# Substitutions in a minibinder against a DUF3846 protein

The surface this binder covers is built from strands, a helix and neighbouring loops of a DUF3846 domain-containing protein from Sanguibacter. It is largely nonpolar, with charged side chains around its edge. All structures and binding outcomes here are computed predictions, and none has been measured in an assay.

The target sequence, which may be one domain of the protein: MTHSTQPDDSTQDTPADGRASGGARWTSLRVRLVADDSLIRAEVGPADLTYDEAHALVQAELDVLPGAEVLAEQWRDVAVGEAVYTPTSEGMALWALVEHDGNPVPAADVWLEEYAERIRATGMPVQVARVVETPEEL

The starting binder, 65 residues long: RKRREREEREIFIGSFKFLQPNLSLLQEKLEKYVETGEISEEDIFLIKILSPDIEYMIKYIKKNQ

Predicted structure:
Amino acid sequence: MTHSTQPDDSTQDTPADGRASGGARWTSLRVRLVADDSLIRAEVGPADLTYDEAHALVQAELDVLPGAEVLAEQWRDVAVGEAVYTPTSEGMALWALVEHDGNPVPAADVWLEEYAERIRATGMPVQVARVVETPEEL
Amino acid sequence: RKRREREEREIFIGSFKFLQPNLSLLQEKLEKYVETGEISEEDIFLIKILSPDIEYMIKYIKKNQ
């Protein structure tokens, strides 16, 4: 059904209306939140993954993380746009999946800002100072 | 061994300190739900945010009974 989008009209109408060509790309996001807003380290994973691939990468990480059995279980059922998080001695650690268009670091920055605003909308006073690093090489 | 026990205690104390000021906010949201039958996405999200700290505190208490 969808292959009929190959009309010769060479897309004179804007093809930017969300056709599946190009597909969404996903990365993982790992964040350490410090309660007093001192230093936040955020890392993105490999950039060219499907949702299922990025989800599986985080699942594999959590499955081997000591003491994270509950977190690994919660991750299995995580919904799009949500995160899992656990207390740490420094504050909180968080994992999420972020959709991007080829630029994972800027997308992660937007996601974190939106996530912080969701928290503030509950009435909870939270500050997030962010430094989002580029993906590490092999 | 004692380093691990110290870390676990610190996480428990931090979870309590994080949870304590937000319990009144949670109570306010739940009272509204009981009174009106309405719950917003923000109220649900608040419950989700506080749940990991509650679960950690429960786990810690059970382990150290």

The binder presents two helices. On the first, Ile11 lies against target Pro87, Thr88 and Ser89, Phe18 meets target Met92 and Met124, and Lys29 hydrogen-bonds to the backbone of target Thr122. On the second, Phe45 and Ile49 cover the target helix around Ile119, while Pro52, Asp53 and Tyr56 follow the strand carrying target Tyr85 and Pro87.

Each variant is made from, and compared with, the baseline, meaning the best design so far. Substitutions are always in the binder.

## Phenylalanine 18 to glutamine, lysine 48 to arginine, proline 52 to tyrosine, glutamate 55 to threonine

Introduced into the baseline, these substitutions produce a loss in predicted binding. The variant cannot be placed reliably, so its contacts are unknown. In the baseline, binder Lys48 forms a salt bridge with target Glu82, Pro52 rests on target Tyr85, and Glu55 is peripheral. Putting polar glutamine where Phe18 meets the target's methionines is a plausible cost, although any of the changes could contribute.

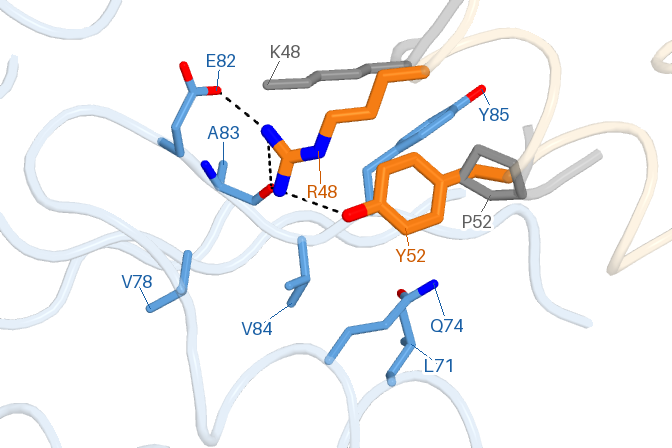
Proline 52 to tyrosine and lysine 48 to arginine near target Glu82 and Tyr85, with old side chains gray, new ones orange and target residues blue. These views use one predicted model apiece and draw its polar contacts as dashes; the text follows the consensus of the predictions, so the two can differ.

## Lysine 29 to alanine, isoleucine 49 to phenylalanine

Predicted affinity is maintained with this pair. Binder Ala29 gives up the hydrogen bond to target Thr122. Phe49 keeps isoleucine's contacts with target Ile119, Met124 and the Tyr85 backbone, and adds packing against Tyr85 and Tyr115. The extra packing may offset the lost bond, or both may matter little. The baseline stays.

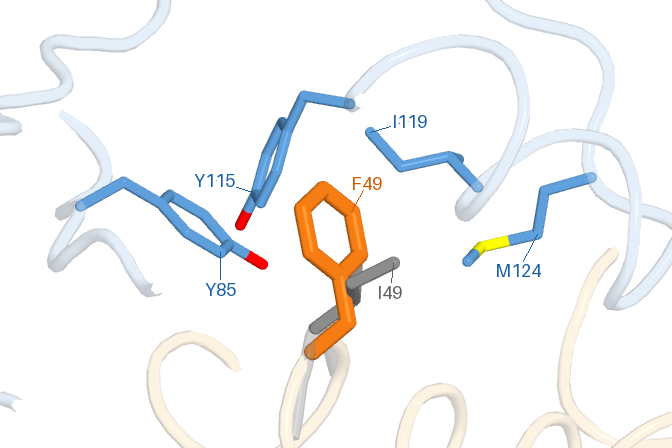
Isoleucine 49 to phenylalanine among target Tyr85, Tyr115, Ile119 and Met124.

## Phenylalanine 18 to isoleucine, leucine 46 to threonine

Once these changes are made, the binder is expected to grip more loosely, and its position becomes uncertain. Both shrink a hydrophobic side chain: binder Phe18 against target Met92 and Met124, and Leu46 against target Thr122. The shorter, branched replacements may not reach as far across the interface.

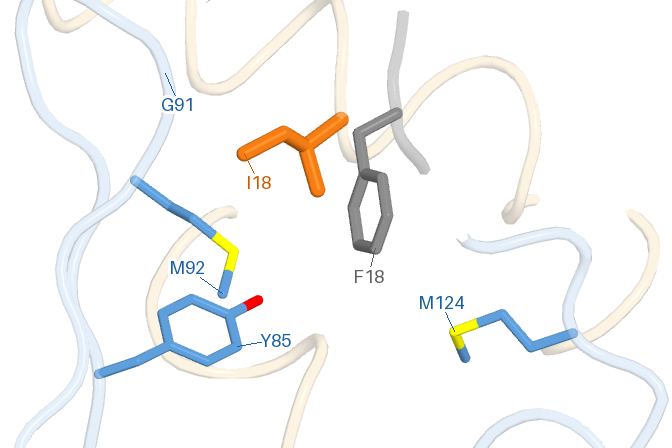
Phenylalanine 18 to isoleucine beside target Gly91, Met92 and Met124.

## Isoleucine 49 to proline, proline 52 to alanine

This variant underperforms the baseline in prediction and has no dependable bound arrangement. Binder Ile49 normally packs against target Ile119 and Met124 and makes a backbone hydrogen bond to target Tyr85, which Pro52 also touches. Proline lacks an amide hydrogen and may distort the helix at 49, while alanine offers less surface at 52.

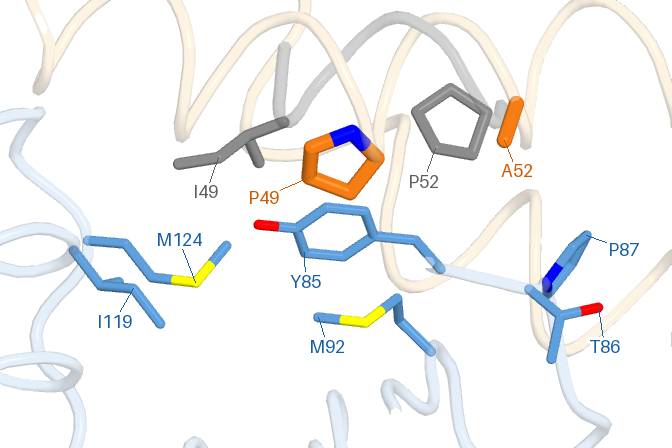
Isoleucine 49 to proline and proline 52 to alanine near target Tyr85, Ile119 and Met124.

## Glutamate 10 to glutamine, phenylalanine 45 to methionine

Together these produce no net change in predicted binding, and neither is kept. Binder position 10 only grazes target Ser89 either way. Met45 retains target Tyr115, Arg118 and Ile119 but loses Thr122. Elsewhere, the Lys29 hydrogen bond disappears and binder Phe18 gains target Ala35 and Gly91. A flexible hydrophobic chain seems able to stand in for the ring at 45.

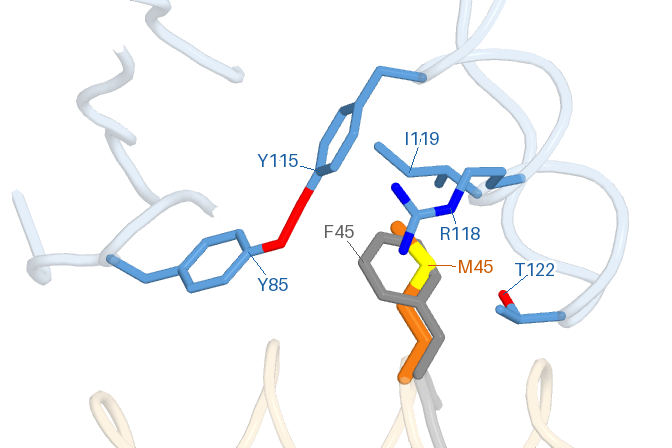
Phenylalanine 45 to methionine against target Tyr115, Arg118, Ile119 and Thr122.

## Glutamate 10 to alanine, isoleucine 49 to asparagine, leucine 50 to glutamate, proline 52 to tyrosine

Predicted affinity worsens, and no trustworthy complex emerges. Binder Glu10 has little contact to lose, but Ile49 and, marginally, Leu50 face target Met124. Polar groups there would have to shed water without obvious partners, a likely penalty. The bulk of Tyr52 beside target Tyr85 could also contribute.

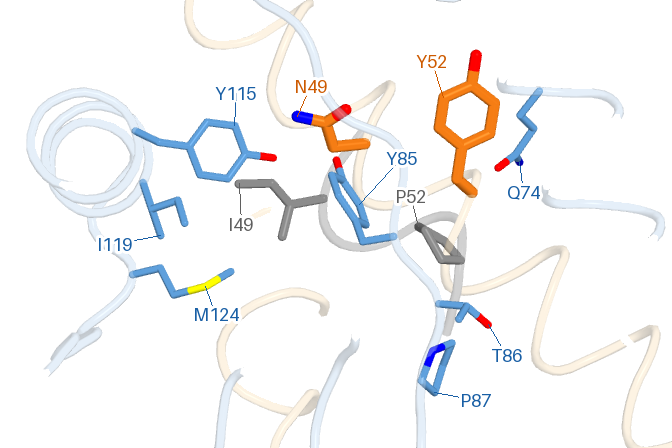
Isoleucine 49 to asparagine and proline 52 to tyrosine, superimposed on the baseline near target Tyr85, Ile119 and Met124.

## Isoleucine 11 to threonine, leucine 46 to phenylalanine

With this pair, the binder is expected to hold the target more tightly. Binder Thr11 still packs against target Pro87 and Thr88 and now hydrogen-bonds to the Ser89 backbone: threonine keeps a branched shape while offering the loop a hydroxyl. The larger Phe46 extends from target Thr122 to Met124, and binder Glu7 picks up target Ser89. Either substitution could supply the gain, and both enter the baseline.

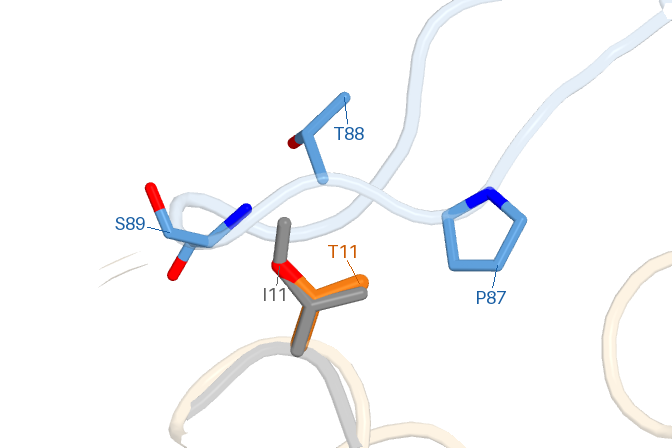
Isoleucine 11 to threonine at target Pro87, Thr88 and Ser89.

## Glutamate 42 to lysine, tyrosine 56 to glutamate

This variant falls far below the baseline in prediction, without a credible placement. Binder Glu42 lies on target Ala121, and Tyr56 on target Pro87. Aromatic rings pack well against proline, so exchanging one for a carboxylate probably hurts, though the charge reversal at 42 cannot be excluded.

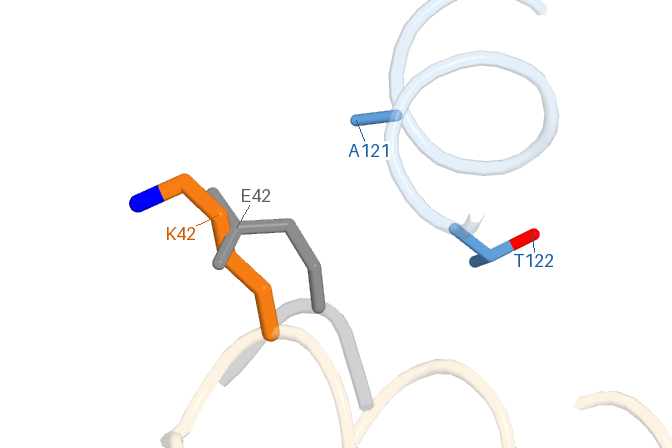
Glutamate 42 to lysine, superimposed on the baseline beside target Ala121 and Thr122.

## Glutamate 42 to aspartate, leucine 50 to lysine

Introducing these produces a large loss in predicted binding and leaves the complex poorly defined. Aspartate draws the charge at binder position 42 closer to the backbone, beside target Ala121. Lysine puts a charge where Leu50 brushes target Tyr85 and Met124. Both charges tried at 50 accompany losses, hinting that even this light contact prefers a nonpolar residue.

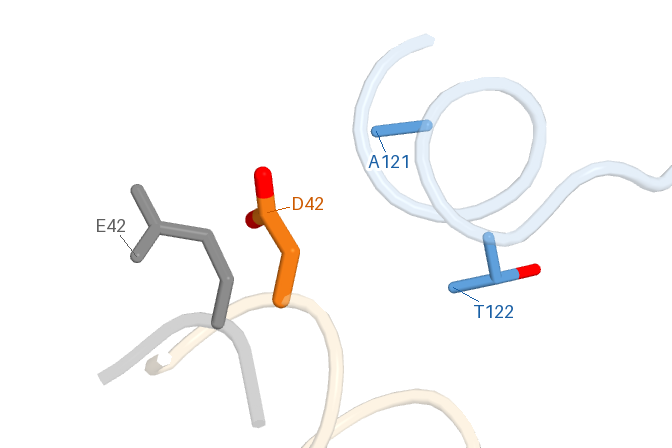
Glutamate 42 to aspartate beside target Ala121 and Thr122.

## Leucine 25 to tyrosine, aspartate 53 to isoleucine

Predicted affinity drops, and the binder finds no convincing position. In the current baseline, binder Asp53 hydrogen-bonds to target Tyr85 and forms a salt bridge with target Arg130, and isoleucine can do neither. Binder Leu25 sits against target Gly123, where tyrosine may be too bulky. The two effects cannot be separated.

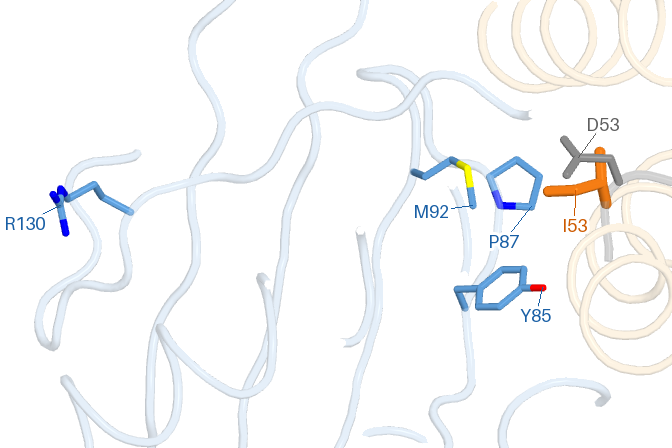
Aspartate 53 to isoleucine near target Tyr85, Pro87, Met92 and Arg130.

## Leucine 25 to isoleucine, glutamate 42 to histidine

After these changes, the expected grip is looser and the bound arrangement unresolved. Isoleucine moves the branch of binder residue 25 nearer the backbone, perhaps spoiling its fit on target Gly123. Histidine brings a rigid polar ring to the small patch at target Ala121.

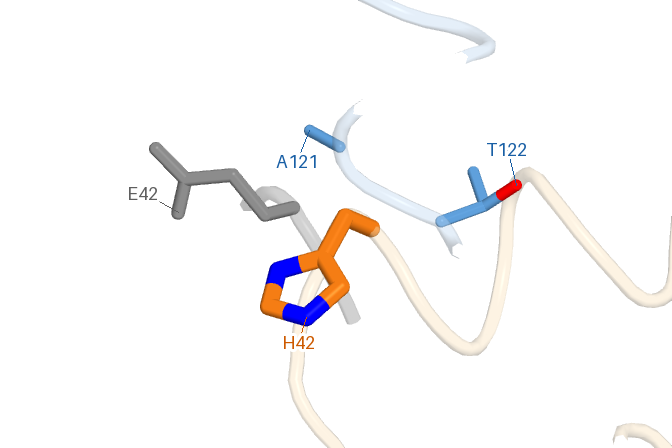
Glutamate 42 to histidine beside target Ala121 and Thr122.

## Glutamate 10 to serine, glutamate 42 to tyrosine, isoleucine 49 to methionine, aspartate 53 to leucine

This set underperforms the baseline in prediction. The binder shifts, although Ser10 still skims target Ser89 and Tyr42 still meets target Ala121. Binder Met49 packs well but loses the backbone bond to target Tyr85, and Leu53 trades aspartate's polar partners for target Pro87 and Met92. Binder Thr11 also loses its hydrogen bond. The new packing, including more around binder Phe18, apparently fails to compensate.

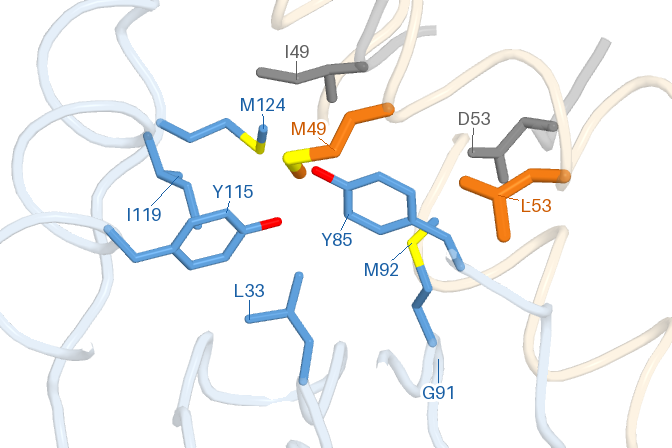
Isoleucine 49 to methionine and aspartate 53 to leucine near target Tyr85, Met92, Ile119 and Met124.

## Glutamate 7 to serine, glutamate 55 to methionine

These substitutions produce a loss in predicted binding. Binder Ser7 no longer reaches target Ser89, and Met55 only grazes target Val70. Binder Arg6 takes over from Thr11 in bonding to the Ser89 backbone, while binder Glu5 approaches the like-charged target Glu90. That repulsion may contribute, as may binder Glu42 leaving target Ala121.

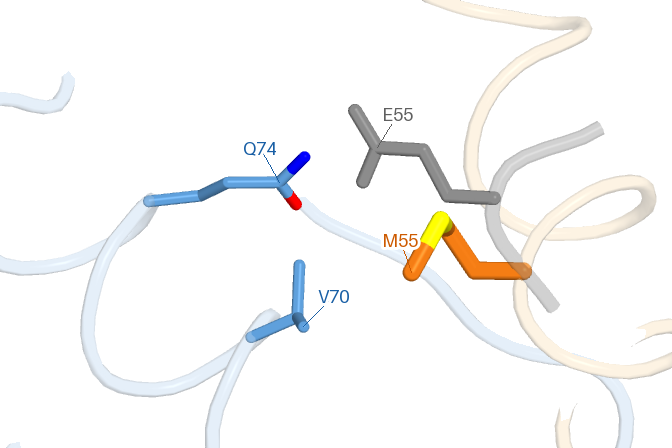
Glutamate 55 to methionine near target Val70 and Gln74.

## Leucine 50 to methionine, proline 52 to isoleucine, aspartate 53 to proline, tyrosine 56 to phenylalanine

Predicted affinity improves, and all four are carried forward. The binder shifts, with Met50 now packing on target Met124, Ile52 spanning target Tyr85 and Met92, and Pro53 also meeting Met92. Binder Phe56 stays on target Pro87, and Phe18 gains target Gly91 and Met92.

The polar contacts of binder Asp53 disappear, as do the hydrogen bonds from Thr11 and Ile49, so this arrangement does not need them. Hydrophobic packing around target Met92 probably outweighs their loss, though no single substitution can be credited.

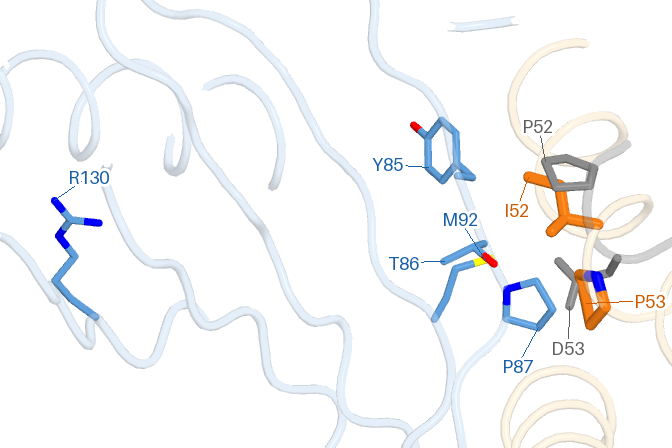
Proline 52 to isoleucine and aspartate 53 to proline near target Tyr85, Pro87, Met92 and Arg130.

## Threonine 11 to isoleucine, isoleucine 52 to proline

With both starting residues restored, the binder is expected to grip more loosely. Binder position 11 still meets target Pro87 and Thr88, and position 52 still meets target Tyr85 and Met92, so the contacts do not explain the loss. One possibility is that adjacent prolines at 52 and 53 strain the helix.

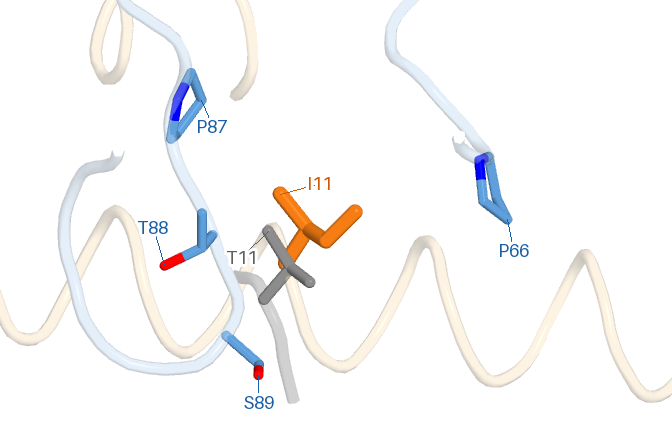
Threonine 11 to isoleucine near target Pro66, Pro87, Thr88 and Ser89.

## Arginine 4 to phenylalanine, phenylalanine 45 to arginine

This variant trails the baseline by a wide predicted margin. Binder position 4 makes no lasting contact before or after. Arg45, however, abandons the packing on target Arg118, Ile119 and Thr122 and brings its positive charge close to Arg118. Lost packing and repulsion make it the likelier cause, consistent with the earlier tolerance of uncharged methionine here.

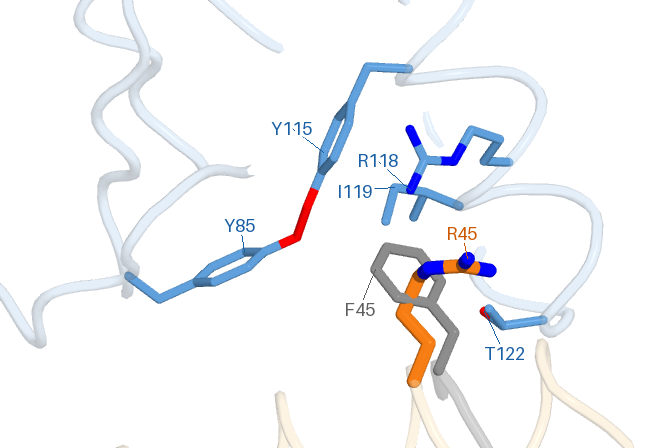
Phenylalanine 45 to arginine near target Arg118, Ile119 and Thr122.

## Glutamate 10 to aspartate, lysine 17 to aspartate, asparagine 22 to histidine, phenylalanine 56 to leucine

Together these produce a large loss in predicted binding. Binder Asp17 forfeits lysine's salt bridge with target Asp36, Asp10 loses a faint contact, and His22 stays on target Met124. Binder Leu56 leaves target Pro87 for Gly67. As the binder shifts, Thr11 comes off target Pro87 and Thr88, and Ile52 off target Met92. Losing the ring at 56 and the salt bridge may both unsettle the fit.

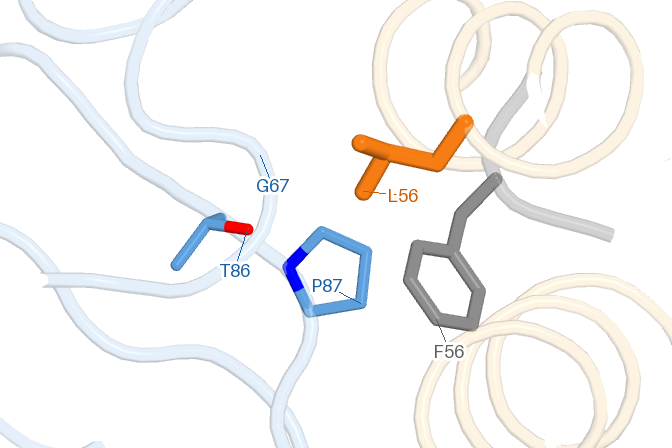
Phenylalanine 56 to leucine near target Gly67, Thr86 and Pro87.

## Glutamate 7 to leucine, glutamate 42 to alanine

Predicted affinity rises, and this pair joins the baseline. Where binder Glu7 has no stable partner, leucine packs against target Pro66, which binder Glu8 and Phe56 now also reach. Binder Ala42 keeps the contact with target Ala121 using only a methyl group. The added nonpolar patch and a small, helix-friendly residue at 42 are both plausible contributors.

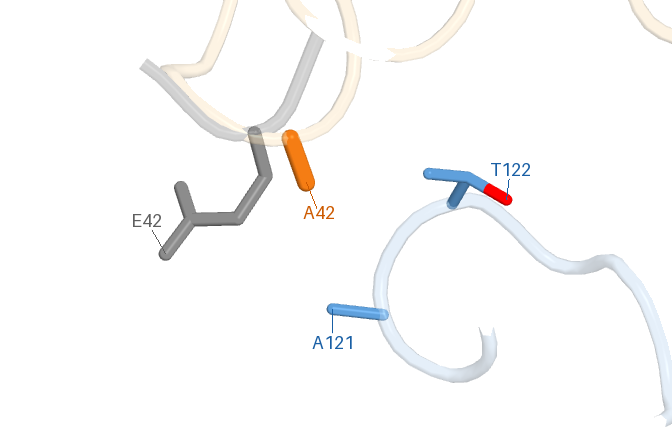
Glutamate 42 to alanine beside target Ala121 and Thr122.

## Lysine 29 to glutamate, proline 53 to alanine

Once these are made, the expected grip is much looser. Binder Glu29 cannot donate lysine's hydrogen bond to the target Thr122 backbone, and Ala53 only brushes target Pro87 and Met92. Since an earlier variant tolerates alanine at 29, the lost bond alone is a doubtful explanation. A negative charge near the end of the target helix, or poorer packing at 53, may matter more.

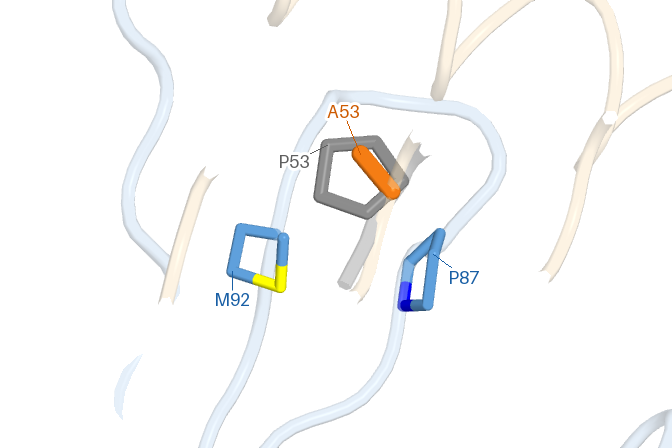
Proline 53 to alanine near target Pro87 and Met92.

## The final design

The best design carries Leu7, Thr11, Ala42, Phe46, Met50, Ile52, Pro53 and Phe56. It is predicted to bind far better than the starting design, with a confidently modelled interface.

Its sequence: RKRRERLERETFIGSFKFLQPNLSLLQEKLEKYVETGEISEADIFFIKIMSIPIEFMIKYIKKNQ

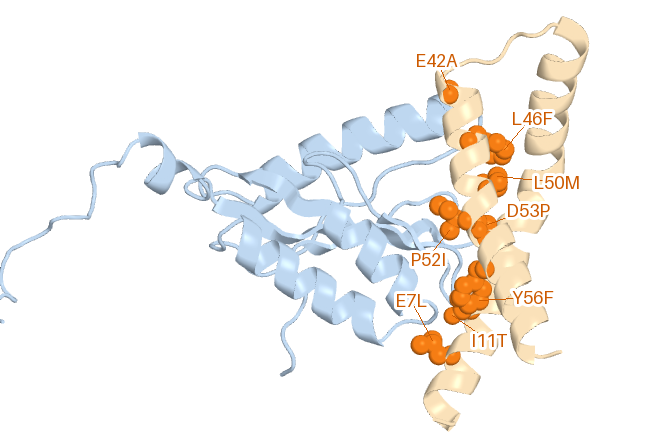
The final complex, with the target pale blue, the binder pale orange and side chains that differ from the start as orange spheres.

## What this target wants from a binder

The predictions favor broad hydrophobic coverage. Around target Met92, that means phenylalanine at binder position 18, isoleucine at 52 and proline at 53. Target Pro66 and Pro87 suit leucine at 7, threonine at 11 and an aromatic ring at 56.

Along target Arg118 to Met124, the predictions favor a large nonpolar residue at binder position 45, phenylalanine at 46, leucine at 25 and a small residue at 42. Binder Lys29 adds a backbone hydrogen bond at the edge. Positions 49 and 50 are best kept hydrophobic, although neither is a principal contact in the final model.

The changes to avoid are positive charge at binder position 45, negative charge at 29 or 56, either charge at 50, polar residues at 18 or 49, and proline at 49 or at both 52 and 53. Because every variant combines substitutions, these preferences are inferences from the computed designs, and no residue's contribution has been isolated.